# Reading a nanobody interface on a rubrerythrin domain

The surface this nanobody covers is largely helical, with aromatic and aliphatic side chains flanked by charged ones. It belongs to a rubrerythrin diiron-binding domain-containing protein from Bacillota. Every structure and outcome here is computed, and none comes from a binding experiment.

Target sequence: MRRLTQKDLMNNAFKLAVEREERYTSKYFYWSKRVRDKDLTALFGDFAVASRSRVAKIKQEMNKFNIK

Starting nanobody: QVQLVESGGGLVQAGGSLRLSCAASGFLFERVLMAWYRQAPGKEREWVAAITVGSSDTRYADSVKGRFTISRDNAKNTVYLQMNSLKPEDTAVYYCNVLEEDPGDDLEQYWGQGTQVTVSA

A model of the two together, with the target as the first chain:
């Protein structure tokens, strides 16, 4: 069995981070439509936007390391 | 059973500081959001601060921005509220609130019993 390289481990970490953050973006947006409290609606909307911004930043870092 | 226990309240002079803690236990599923609310006598409960569990994003009500800081320790299932530059208008019972996602993708909301904060002039 071949051992994972340092680059393989970094690739996996980035991909998992993107997948996790994209899942949170979708969940925050979904919850913003379901909650009845105006404060929670605004909070989940803000968190969805922030999460999407982090996806973009992670993908930018992945491009620097040639991760697809 | 889910339990939220607030602590750290008390009496403090205006300009002083307090640190509130909320220890959470008994959750079976993913917590989504941890928050602080407060309710002054004769007033409606108002949101103060929130922090996401997944991404550690924070948000604050305008009335406390720059003075209060919310944080969490995931290992201890605890959320904190550091309150600085306290004013008499911050006097209230402070409540911890946690949102948990159940297996059906619905949110369950849990509340603590509250801790009294009194700020003297």
């Amino acid at each position: 069995m071949r051992r994972l390289t340092q680059k393989d481990l970094m690739n996996n970490a980035f991909k998992l981070a993107v997948e996790r953050e994209e899942r949170y973006t979708s969940k925050y947006f979904y919850w913003s439509k379901r909650v009845r409290d105006k404060d929670l609606t605004a909070l989940f909307g803000d968190f969805a936007v922030a999460s999407r911004s982090r996806v973009a930043k992670i993908k930018q870092e992945m491009n620097k390391f040639n991760i697809k | 059973q889910v339990q939220l226990v607030e602590s750290g309240g008390g009496l403090v002079q205006a300009g002083g500081s307090l640190r509130l803690s909320c220890a959470a236990s008994g959750f079976l599923f993913e917590r989504v959001l941890m928050a602080w609310y407060r309710q002054a006598p004769g007033k409606e409960r108002e949101w103060v601060a929130a922090i996401t569990v997944g991404s550690s994003d924070t948000r604050y009500a305008d009335s406390v921005k720059g003075r209060f800081t919310i944080s969490r320790d995931n290992a201890k299932n605890t959320v904190y509220l550091q309150m600085n530059s306290l004013k008499p208008e911050d006097t209230a019972v402070y409540y911890c609130n946690v949102l948990e996602e159940d297996p059906g993708d619905d949110l369950e909301q849990y509340w603590g019993q509250g801790t009294q904060v009194t700020v003297s002039a």

Numbering is sequential along each chain, with no antibody scheme applied. Mutations are always in the binder, whose three binding loops are CDR1, CDR2 and CDR3.

## Round 1: L33→P and L99→V

Problem: What follows from a proline in CDR1 and a shorter side chain in CDR3?

Solution: The pair scores below the starting design, which remains the running best. The binder shifts: P33 trades target F47 for Y28, W31 and F44, while V99 keeps target F44 but swaps L40 for W31. Binder V32 also loses target F44, so the new contacts apparently fail to repay the old.

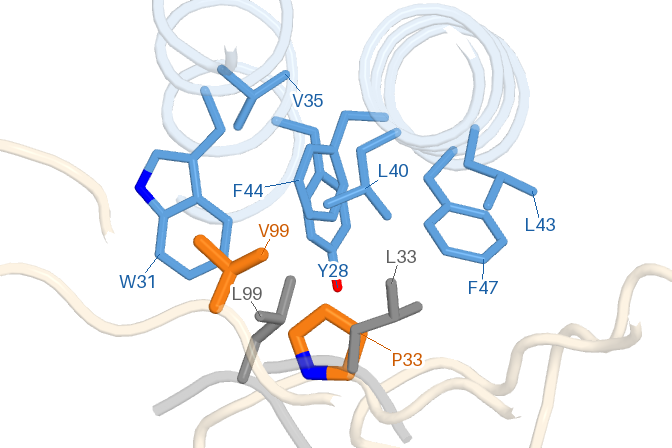
L33→P and L99→V near target Y28, W31, F44 and F47, with old side chains gray, new ones orange and target residues blue. The close-ups each come from a single predicted structure, whose polar contacts are dashed; a bond that most other predictions lack is treated as absent in the text.

## Round 2: S55→G and D106→G

Problem: What happens when a CDR2 and a CDR3 residue both become glycine?

Solution: A predicted loss, so neither mutation is kept. S55's hydrogen bond to target R54 and D106's salt bridge to target R34 both disappear. Either could matter, as could glycine's extra flexibility.

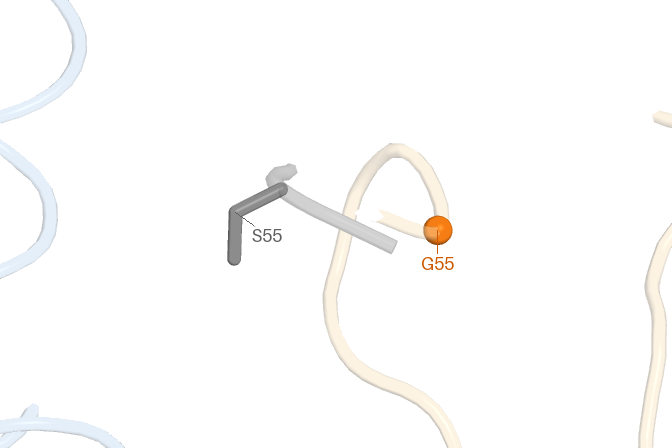
S55→G, with the old binder overlaid on the new pose and no target residue near enough to draw.

## Round 3: V32→L and T52→S

Problem: How does the design fare with a longer side chain in CDR1 and a smaller one in CDR2?

Solution: It is expected to be a stronger binder and becomes the running best. L32 keeps valine's contacts with target W31 and F44, reaches K27 and forms a backbone hydrogen bond to Y28. S52 gives up target Y28 but keeps F47, and the backbone of binder V53 now bonds to that tyrosine. Leucine's reach plausibly suits this aromatic patch, though the mutations share the credit.

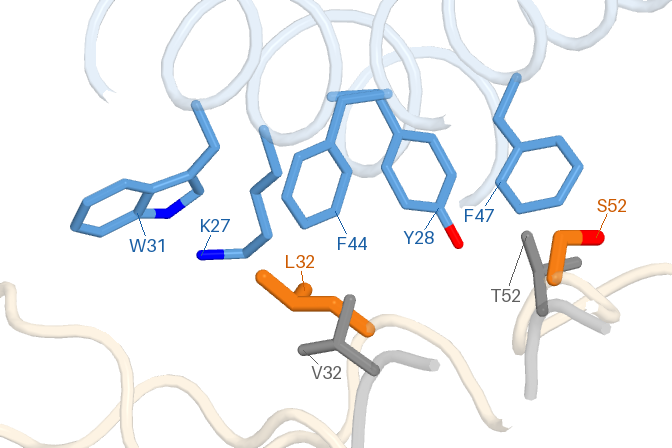
V32→L and T52→S beside target K27, Y28, W31, F44 and F47.

## Round 4: S55→D and D106→M

Problem: What comes of adding an acid to CDR2 while removing one from CDR3?

Solution: The design scores about level with the running best and is not adopted. D55 replaces a hydrogen bond to target R54 with a salt bridge, but lies near the like-charged target E21, so attraction and repulsion may cancel. Position 106 only grazes target W31, before and after.

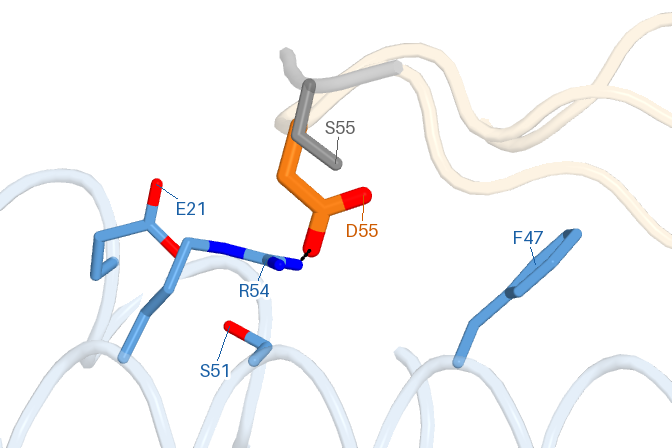
S55→D with target E21, F47, S51 and R54.

## Round 5: A50→I and S55→E

Problem: How do two larger side chains in CDR2 fare?

Solution: The predicted loss is large, and both are discarded. I50 adds target F47 to alanine's contact with L43, but E55 loses the bond to target R54 and finds no lasting partner. Binder L32 also leaves target F44, and framework W47 leaves target D39. The extra bulk may disturb how the binder sits.

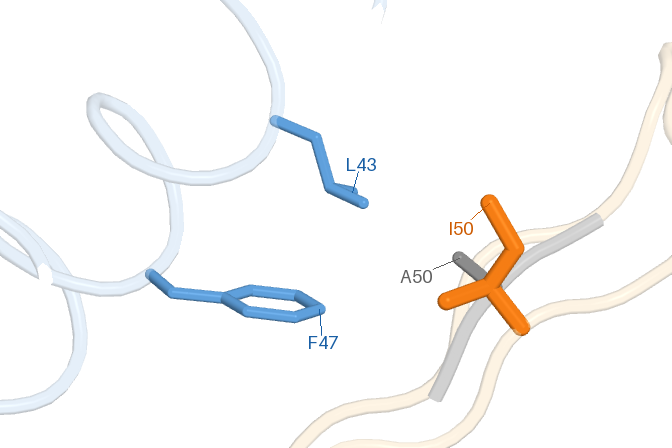
A50→I beside target L43 and F47.

## Round 6: I51→S and S52→A

Problem: What if two neighbouring CDR2 residues shrink?

Solution: The prediction is essentially unchanged, and the running best stands. Position 51 stays marginal to target F47, while A52 rests against that ring as serine does. The hydroxyl at 52 seems dispensable here.

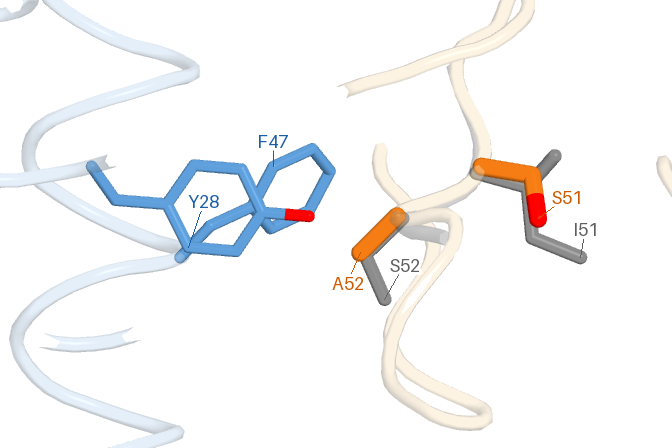
S52→A and I51→S near target Y28 and F47.

## Round 7: R31→V, L33→I, G54→A and S55→T

Problem: What do these four mutations across CDR1 and CDR2 do together?

Solution: They bring a predicted gain, and all are carried forward. Where glycine only brushes the target, A54 lies against target Y24 and hydrogen-bonds through its backbone to R20. I33 keeps target F44 and F47 but releases L43. T55 gives up the bond to target R54, and position 31 contributes little contact in either form. Closer seating at 54 is a plausible but unisolated cause.

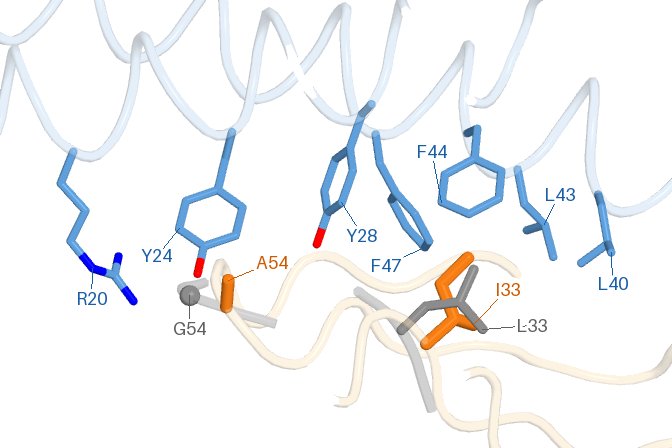
L33→I and G54→A among target R20, Y24, Y28, L43, F44 and F47.

## Round 8: L32→R and T55→G

Problem: What results from an arginine in CDR1 and a glycine in CDR2?

Solution: By the model, this design is far less likely to bind, and it is dropped. No reliable pose emerges, so new contacts cannot be read. In the running best, L32 lies against target Y28 and F44 while T55 is peripheral, making a charge in that hydrophobic spot the likelier culprit.

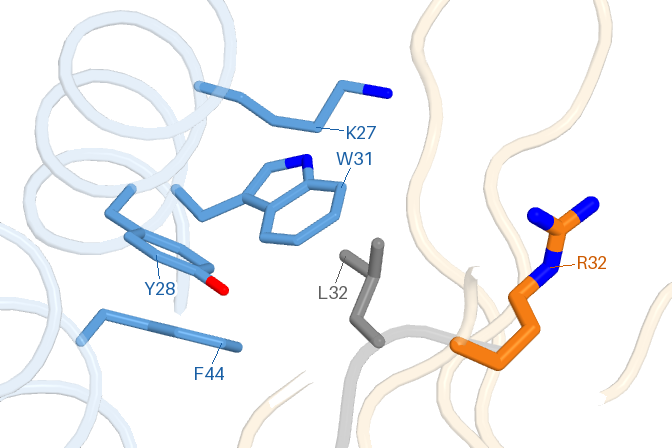
L32→R with target K27, Y28, W31 and F44.

## Round 9: E30→V and D57→T

Problem: What happens when CDR1 and CDR2 each trade an acid for a neutral, branched residue?

Solution: The pair scores above the running best and replaces it. E30's hydrogen bond to target Y24 and salt bridge to K27 become V30's packing against both. T57 forfeits a salt bridge to target R54, keeps F47 and adds target A50. Binder V53 regains its backbone bond to target Y28, lost in round 7. Exposed salt bridges compete with water, so snug packing may be worth more.

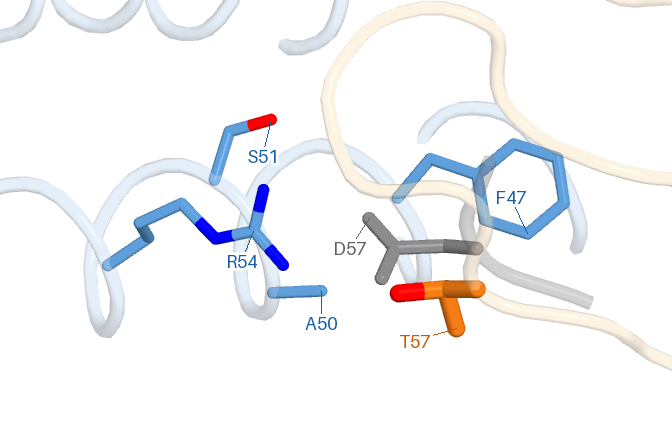
D57→T near target F47, A50, S51 and R54.

## Round 10: V30→D and A54→P

Problem: How does an acid at 30 combine with a proline in CDR2?

Solution: A weaker binder is expected, so V30 and A54 stay. D30 makes a hydrogen bond to target Y24 and a salt bridge to K27. P54 touches target R20 and Y24 but loses alanine's backbone bonds to R20 and Y28. Proline restricts the backbone and lacks an amide hydrogen, which may spoil this loop's fit.

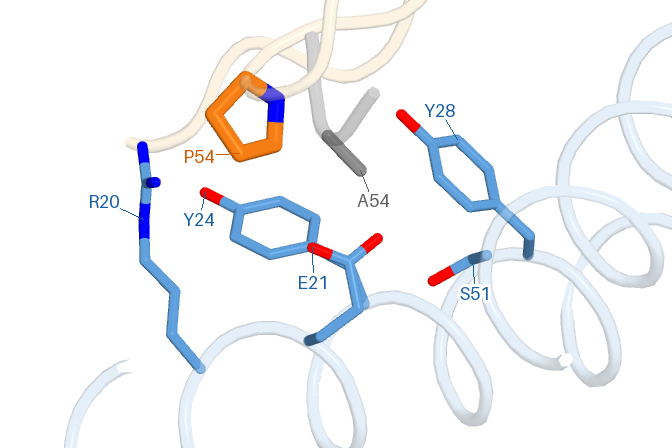
A54→P beside target R20, Y24 and Y28.

## Round 11: F29→Y, L32→Y, T55→N and E101→L

Problem: What is the effect of this set, spread over all three loops?

Solution: It scores far below the running best and is set aside. The model settles on no trustworthy pose. F29 has no steady contact to lose and T55 rests on target S51 and R54. The likelier costs are a bulky ring in L32's aromatic niche and the removal of E101's bonds to target K27 and W31.

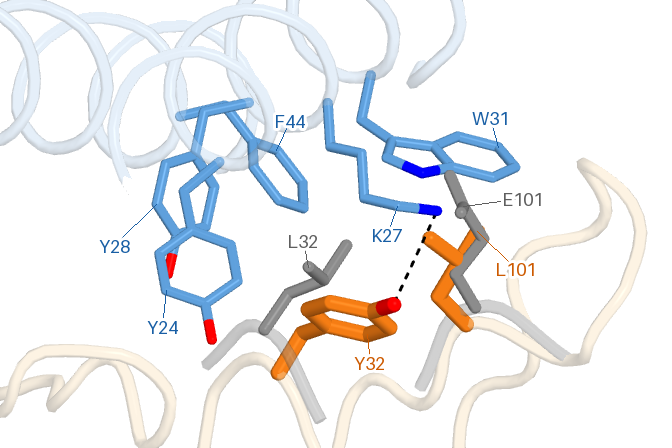
L32→Y and E101→L with target Y24, K27, Y28, W31 and F44.

## Round 12: V53→T, A54→I, D106→M and L107→D

Problem: What follows from changing adjacent pairs in CDR2 and CDR3?

Solution: A large predicted loss, and nothing is kept. Positions 53 and 54 both lose their backbone bonds to target R20 and Y28, although I54 finds one to R54. D107 gains polar bonds to target K27 and W31 but abandons leucine's contact with F44, while M106 has no steady partner. The new bonds apparently cannot replace the old anchoring.

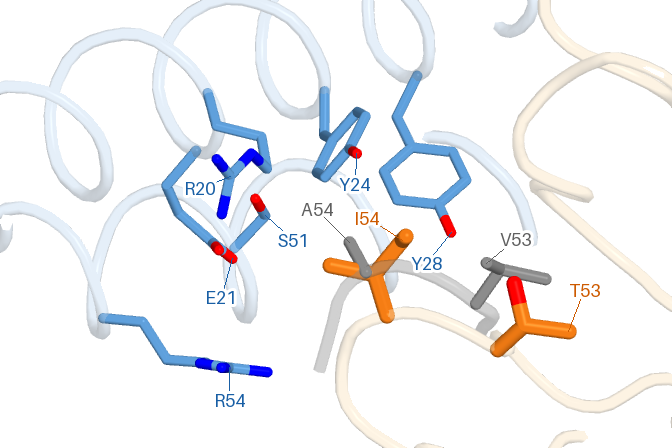
A54→I and V53→T near target R20, Y24, Y28 and R54.

## Round 13: L32→M, I51→F, R59→Y and D106→W

Problem: How does the interface respond to a methionine and three aromatic residues?

Solution: The model makes binding much less likely, leaving the running best in place. The pose moves, and M32 touches only target W31. Y59 exchanges arginine's salt bridge to target D46 for a hydrogen bond to Y28. W106 reaches target R34, V35 and R36, while F51 finds no partner. These contacts seem to come at the expense of the original fit.

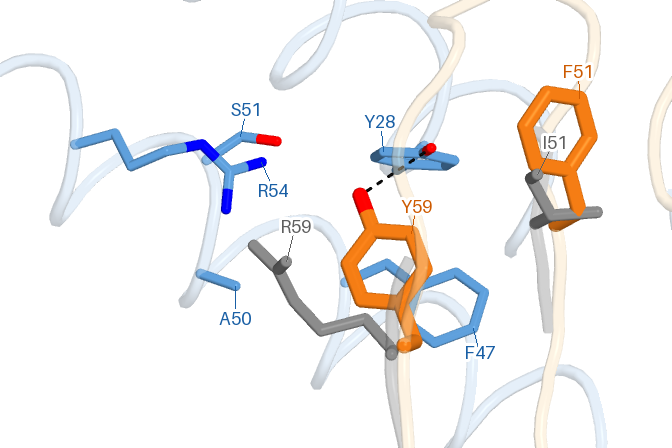
R59→Y and I51→F near target Y28, F47 and A50, with the old binder overlaid on the new pose.

## Round 14: T57→N and E101→Y

Problem: What do an amide in CDR2 and a tyrosine in CDR3 bring?

Solution: The design is expected to bind much more weakly and is not retained. N57 preserves threonine's contacts with target F47 and A50. Y101 lies against target Y24, K27 and W31, but loses glutamate's salt bridge to K27 and hydrogen bond to W31. Binder V30 and L32 both leave target K27, suggesting that the ring crowds CDR1.

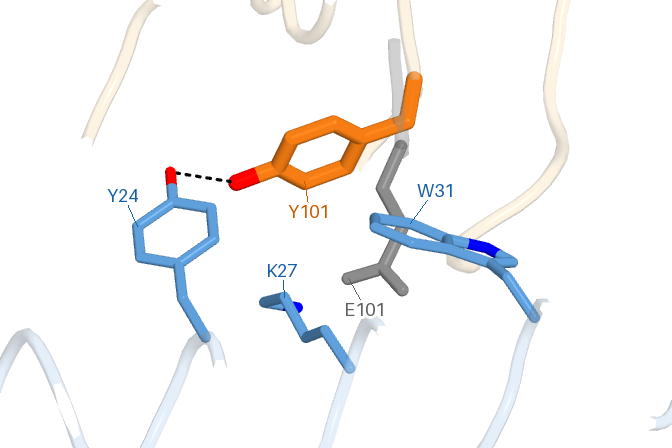
E101→Y beside target Y24, K27 and W31.

## Round 15: L32→I and S52→T

Problem: What do an isomer at 32 and an added methyl at 52 change?

Solution: The pair scores far below the running best and is rejected. I32 touches only target W31, giving up Y24, K27, Y28 and F44. T52 still meets target F47, but binder V53 and A54 lose their backbone bonds to target Y28. Both new residues branch next to the backbone, which may hinder close seating.

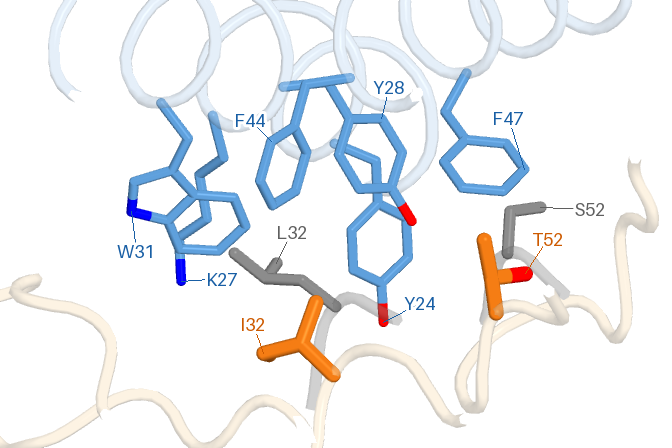
L32→I and S52→T among target Y24, K27, Y28, W31, F44 and F47.

## Round 16: I33→V and A54→P

Problem: What if proline at 54 is paired with a shorter residue in CDR1?

Solution: The outcome is a predicted loss, and the running best holds. V33 retains target F44 and F47. P54 keeps a backbone bond to target R20 but again loses Y28, and binder L32 slips off target Y24 and F44. Both proline designs lose that Y28 bond, which implicates proline without isolating it.

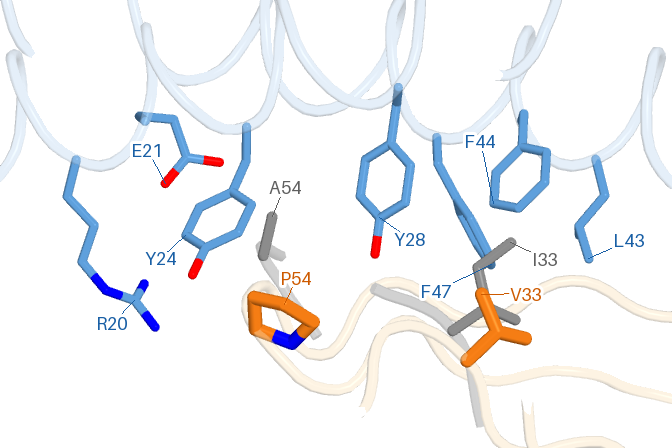
A54→P and I33→V near target R20, Y24, Y28, F44 and F47.

## What this target wants

The best design overall combines the mutations of rounds 3, 7 and 9. It scores far above the start, with a confidently predicted interface.

Final nanobody: QVQLVESGGGLVQAGGSLRLSCAASGFLFVVLIMAWYRQAPGKEREWVAAISVATSTTRYADSVKGRFTISRDNAKNTVYLQMNSLKPEDTAVYYCNVLEEDPGDDLEQYWGQGTQVTVSA

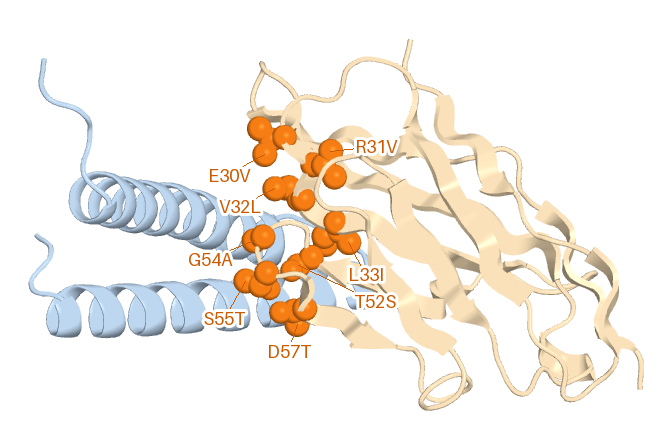
The final complex, target pale blue and binder pale orange, with side chains that differ from the start as orange spheres.

The predictions favor compact hydrophobic side chains against the target's aromatic face: V30 on target Y24 and K27, I33 on F44 and F47, and especially L32, which spans target Y24, K27, Y28 and F44. Binder W47, A50, L99 and L107 extend that cover over target W31, L40 and L43.

In CDR2, they favor a small residue at 52, neutral threonine at 57, and V53 and A54 placed for backbone bonds to target R20 and Y28. The charges to keep are binder R59, paired with target D46, and E101, paired with target K27.

The changes to avoid, each seen only alongside other mutations, are replacing L32, putting proline at 33 or 54, adding bulk at 50, 54 or 101, and placing an acid at 107. Above all, the model prefers designs that preserve the close fit of CDR1 and CDR2 around target Y28.